Interviewer: The surface this nanobody covers on bacterial creatinine amidohydrolase consists of a helix with neighbouring loops and strands.

The target sequence is: MIEQIDPAAAWQFMLEHPEHVLIDVRDPIEFTMIGHPPGAHNVPLKFAPGWLVNPDFLEGVRQIVPDLATPVLLLCRSGQRSQEAAEQLSAAGYSKLYNIREGFEGPLDDSRHRSSRGGWRYRGLPWEQS

The starting nanobody, our first reference, is: QVQLAESGGGLVQAGGSLRLSCAASGRILENGPMGWFRQAPGKERDFVAGITIRSGYTYYADSVKGRFTITRDNYKNTLYLQMDSLKPEDTAVYYCKGAAYDPSLRRRIPVWGQGTLVTVSS

Modelled complex:
Amino acid sequence: MIEQIDPAAAWQFMLEHPEHVLIDVRDPIEFTMIGHPPGAHNVPLKFAPGWLVNPDFLEGVRQIVPDLATPVLLLCRSGQRSQEAAEQLSAAGYSKLYNIREGFEGPLDDSRHRSSRGGWRYRGLPWEQS
Amino acid sequence: QVQLAESGGGLVQAGGSLRLSCAASGRILENGPMGWFRQAPGKERDFVAGITIRSGYTYYADSVKGRFTITRDNYKNTLYLQMDSLKPEDTAVYYCKGAAYDPSLRRRIPVWGQGTLVTVSS
């Protein structure tokens, strides 16, 4: 089962469950330059600019999270890639999967800006960048 | 084997203060949080406060925000909870929690202390 979880609830869950792992499935440049939550592990699902699938995604997660019962929270830009990642992990036997709704940057508004209606950063949660 | 040991509990009058300590023996996972939980008699164990070990971000349950402060001493590998303006409702056994890697199971496991009793008299 893949649970949907809002950013603020995910932050609280992570503090309550120190055994968790947070996986950010965005491209490495998104992770580094746009920013990411503290403690996140970057395992890209797809690579910019062509959004080509990472053939090593599942193995990358297995190296960080070998135990299938570990709570895994998944984050991307707006929630779509992280849902796709969660589906692949569920098929691989991971049993405690949480998709963070809205992602890091959130959805586009009418002017095609992000972080104006939702997202980890919009919600005022902790984050870091280089 | 990783163990957590709480200390600093006791009897205190309402409005008073206590400082709890949680000493870790062994290696706690440092890329994640540690936290304090409490269990009142007949109740479930509730989250009180958490801190991310490396970055120092904190989070508090609404019932303790503004009265409790979580900190960590990196050199002593010790987690603290400063409890001020204590109320009878704060009476509980207080537990610290972290995570460790168990190499024989090859997985992350939660690690709990044994608890320290705090009693707040009216």

How are candidates judged?

Designer: All structures and effects are computed from predictions of the interface, with nothing measured in a laboratory. Numbering runs sequentially along each chain, not by an antibody scheme.

Interviewer: What about Y59→S + A99→V + R107→H in the binder?

Designer: Y59 rests against target W11, Q12 and L15, A99 against P18 and E19, and R107 against D67. Computed binding goes down sharply. No reliable pose emerges, and no single substitution can be blamed.

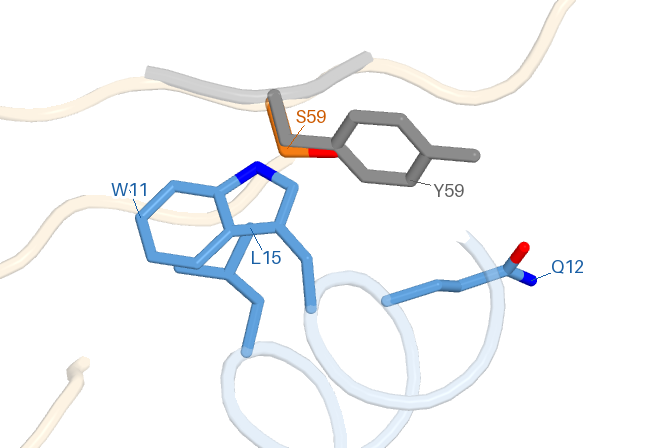
Y59→S, overlaid on the reference pose, near target W11, Q12 and L15 (old side chain gray, new orange, target blue). The close-ups each come from a single predicted structure, whose polar contacts are dashed; the text goes by what most predictions agree on, which may be fewer bonds.

Interviewer: And P33→A, in CDR1?

Designer: The proline touches target L15, P18 and H20. The predicted effect is negative. Alanine reaches only L15, and the lost packing may outweigh a new hydrogen bond from binder S55 to target E128.

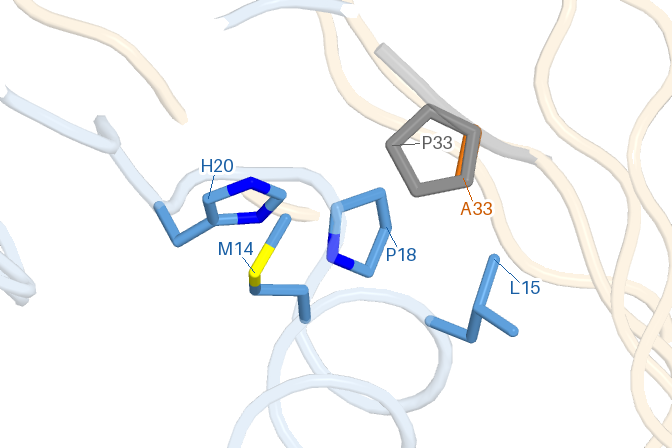
P33→A beside target M14, L15, P18 and H20.

Interviewer: How does P33→M + Y57→V fare?

Designer: Besides that proline, it replaces a CDR2 tyrosine lying against target W11, P38 and P126. It is predicted to destabilize the complex greatly. The binder has no dependable placement; crowding at 33 or losing the ring at 57 could contribute.

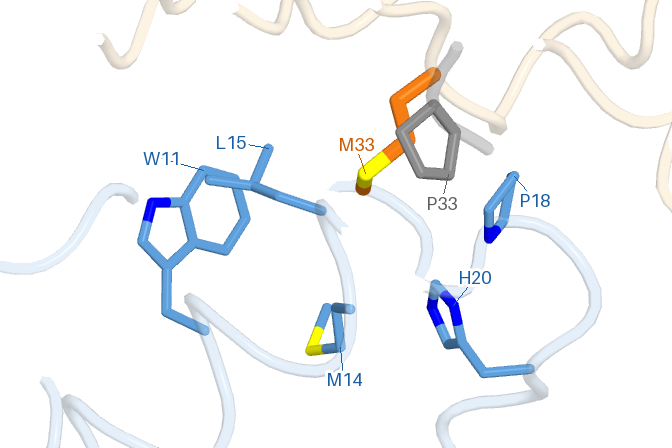
P33→M among target W11, M14, L15, P18 and H20.

Interviewer: What of Y59→K + G98→S + R108→Y?

Designer: Y59 covers the target helix, while in CDR3, G98 grazes target P18 and R108 meets E19 and V21. This is predicted to be strongly deleterious. Without a trustworthy pose, the cause stays open.

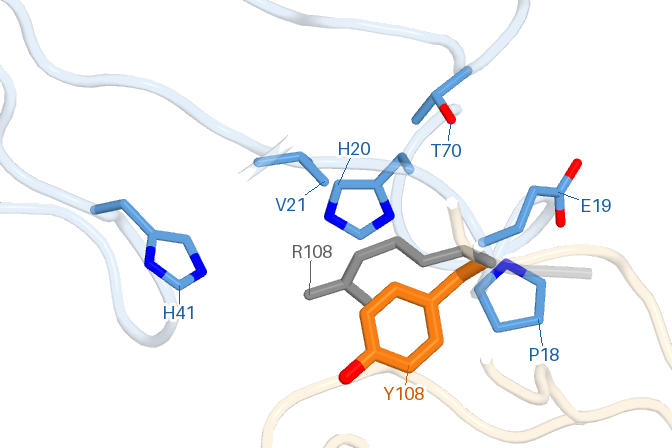
R108→Y, overlaid on the reference pose, near target E19, H20 and V21.

Interviewer: And T58→Y?

Designer: This CDR2 threonine has no consistent target contact. Computed binding goes down. Tyrosine has none either, and binder R108 gains a hydrogen bond to the target's H20 backbone, so contacts don't explain the drop.

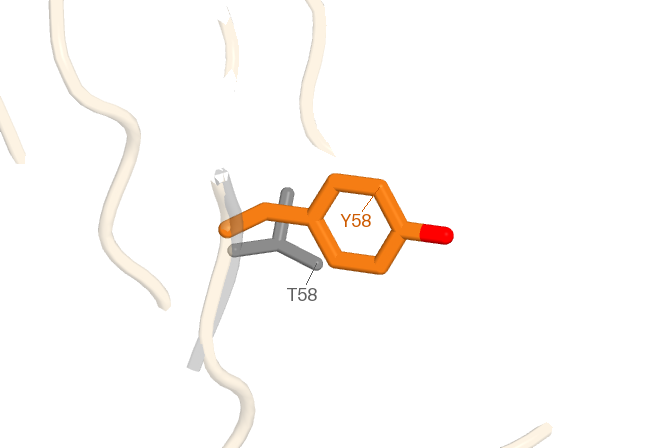
T58→Y, with no target residue close enough to draw.

Interviewer: What happens with P33→A + T58→Y + R107→K?

Designer: P33 touches target L15, P18 and H20, T58 nothing steadily, and R107 touches D67. The combination is predicted to boost binding and becomes the reference. A33 keeps L15, Y58 brushes W11 and L15, K107 keeps D67, and binder S55 gains a hydrogen bond to E128. The first two substitutions were each unfavorable alone, so lysine or an interplay among the three may be responsible.

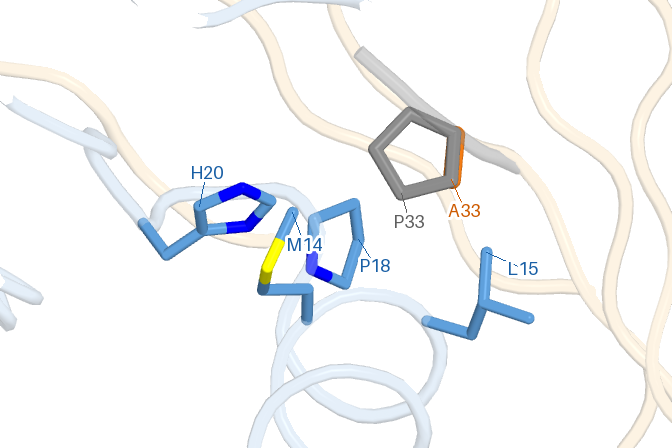
P33→A near target M14, L15, P18 and H20.

Interviewer: How about Y57→K + K97→R + R106→Y?

Designer: Y57 occupies the target's W11 patch, K97 hydrogen-bonds to the E16 backbone and touches P18, and R106 skims P66 and D67. The predicted effect is strongly negative. No convincing pose remains, perhaps partly because lysine suits that nonpolar patch poorly.

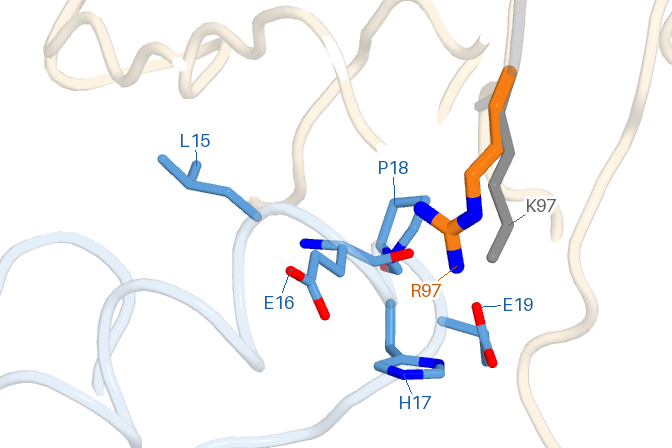
K97→R, overlaid on the reference pose, near target E16, H17 and P18.

Interviewer: And Y59→N?

Designer: In the reference, this CDR2 tyrosine hydrogen-bonds to target Q12 and leans on Q12 and L15. Computed binding goes up substantially, making this the reference. Asparagine keeps the hydrogen bond, and binder framework residue F47 gains contact with Q12. A compact amide may let the helix settle against the framework.

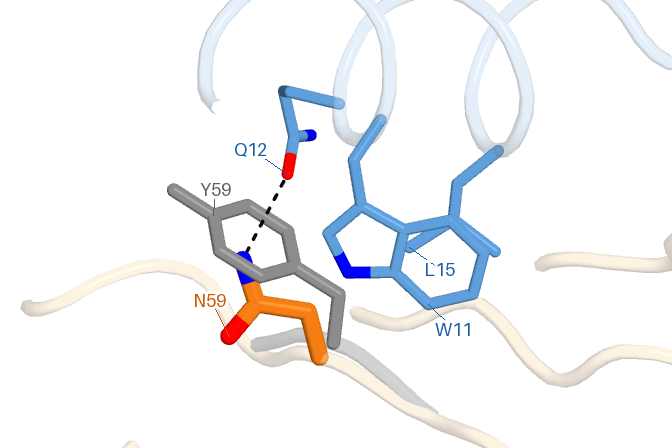
Y59→N beside target W11, Q12 and L15.

Interviewer: What does S55→Y do?

Designer: The CDR2 serine hydrogen-bonds to target E128. The substitution is predicted to diminish binding. Tyrosine merely rests against E128, and binder N31 loses its hydrogen bond to target H41, suggesting that the bulk disturbs the neighbouring loop.

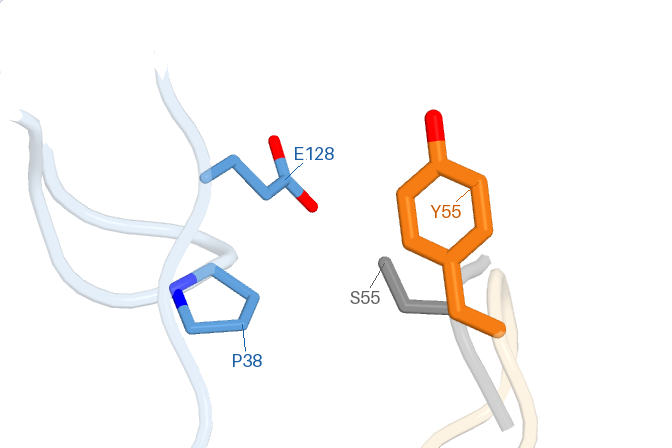
S55→Y near target P38 and E128.

Interviewer: And Y57→F + G98→K?

Designer: Y57 contacts target W11, P38 and P126, and G98 just reaches P18. The pair is predicted to be deleterious. Those contacts persist, but binder N31 loses its bond to H41, and A99 its contact with E19. Either the missing hydroxyl or the added lysine could be responsible.

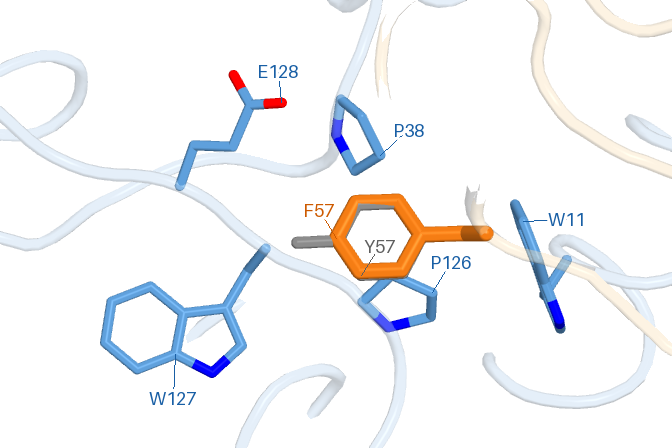
Y57→F among target W11, P38, P126 and E128.

Interviewer: What about N31→G + N59→H + G98→P?

Designer: N31 hydrogen-bonds to target H41 and the G39 backbone, N59 bonds to Q12, and G98 grazes P18. Computed binding goes down steeply. The pose is uncertain; lost hydrogen bonds or a proline-constrained CDR3 are plausible causes.

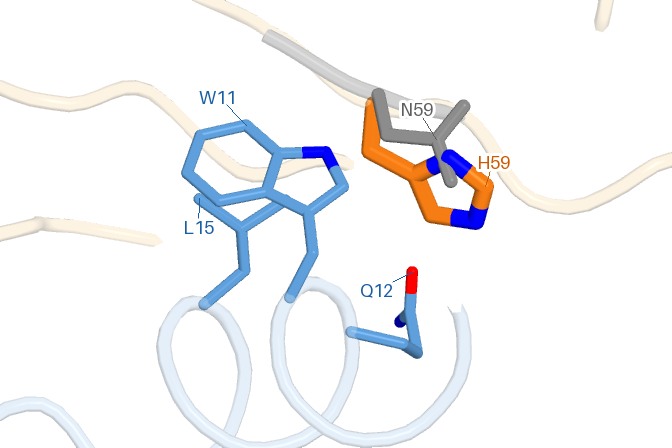
N59→H, overlaid on the reference pose, near target W11, Q12 and L15.

Interviewer: How does A33→L + R108→T fare?

Designer: A33 touches target L15, and R108 lies along E19 and V21. This is predicted to diminish binding severely. Leucine reaches W11, M14 and L15, threonine keeps only E19, and binder K107 gains a salt bridge to D67. However, the binder loses its N31 bond to H41, S55 bond to E128 and A99 contact with E19. Leucine may wedge the surfaces apart, or threonine may be too short.

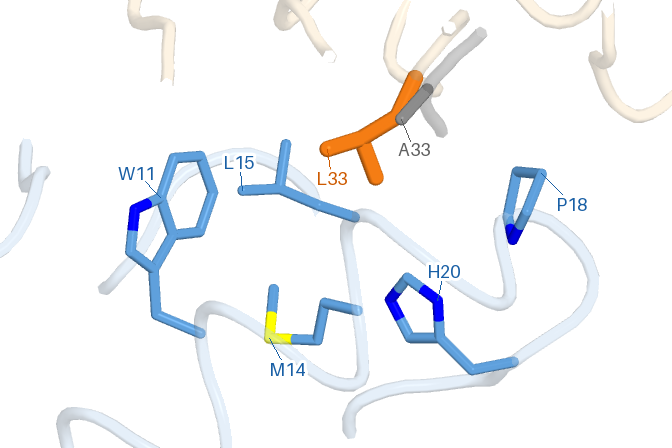
A33→L among target W11, M14, L15, P18 and H20.

Interviewer: And N31→D + S55→G?

Designer: N31 bonds to target G39 and H41, and S55 to E128. The pair is predicted to stabilize the complex and becomes the reference. Aspartate keeps only the H41 bond, and glycine has no steady contact. Binder Y57 now touches and hydrogen-bonds to E128, while R108 bonds to the E19 backbone. A carboxylate may suit the histidine, and glycine may make room for Y57, but neither is isolated.

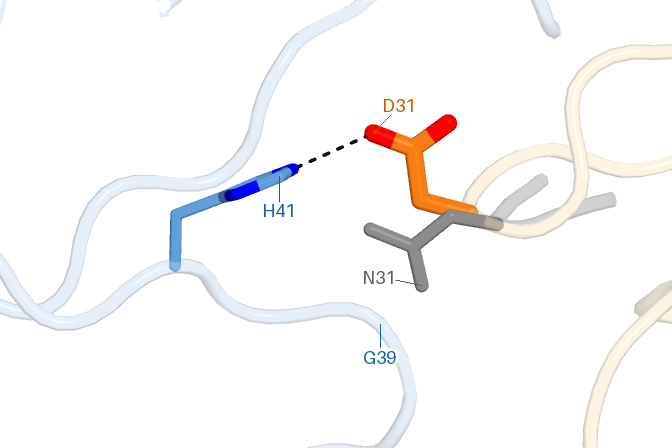
N31→D beside target G39 and H41.

Interviewer: What of A33→M + K97→I + R108→L?

Designer: A33 touches target L15, K97 bonds to the E16 backbone, and R108 to the E19 and H20 backbones. The predicted effect is negative. The pose shifts: M33 meets W11, M14 and L15, I97 meets L15, and L108 meets P18. Framework contacts with the helix rearrange, binder D31 loses its H41 bond, and Y57 leaves W11. Nonpolar side chains cannot supply those backbone bonds, which may explain the shift.

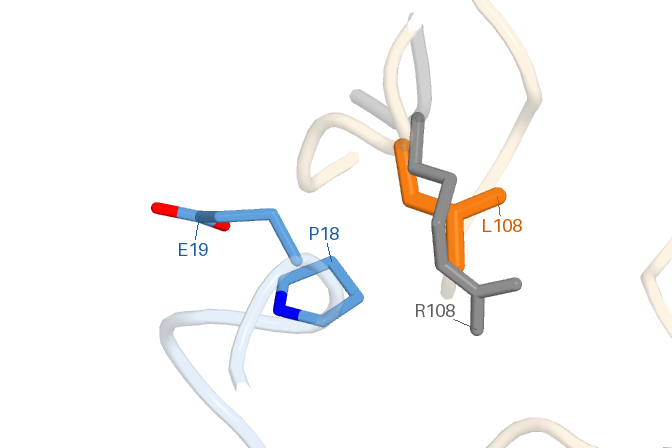
R108→L near target P18 and E19, with the reference binder overlaid on the new pose.

Interviewer: And Y58→N?

Designer: Y58 only brushes target W11 and L15. The substitution is predicted to be about neutral, so the reference stays. Asparagine brushes the same residues, suggesting the ring adds little here.

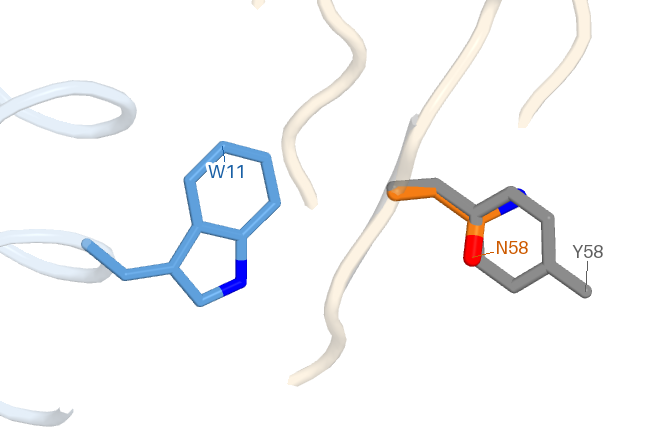
Y58→N near target W11.

Interviewer: Which design comes out best overall?

Designer: The one carrying N31→D + P33→A + S55→G + T58→Y + Y59→N + R107→K. Its computed binding is far above the start's, and its interface is confidently modelled.

Its sequence is: QVQLAESGGGLVQAGGSLRLSCAASGRILEDGAMGWFRQAPGKERDFVAGITIRGGYYNYADSVKGRFTITRDNYKNTLYLQMDSLKPEDTAVYYCKGAAYDPSLRKRIPVWGQGTLVTVSS

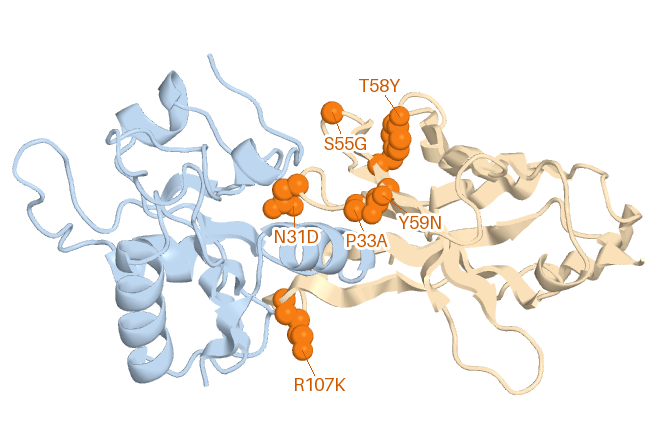
The final complex, with target pale blue, binder pale orange and substituted side chains as orange spheres.

Interviewer: What does this target want from a binder?

Designer: Along the target helix, the predictions favor a compact amide at binder position 59 for Q12, the only gain traced to one substitution. Aromatic framework residues F37 and F47 cover target E16, and a small residue at 33 meets L15. Elsewhere, they favor tyrosine at 57 for target W11, P38, P126 and E128, a hydrogen-bonding partner at 31 for H41, and long basic side chains at 97 and 108 for the target backbone and at 107 beside D67.

They disfavor bulk at 55. Candidates that enlarge 33, replace Y57 or G98, or give up K97 or R108 also fare worse, though those substitutions appear only in combinations, so each warning is tentative.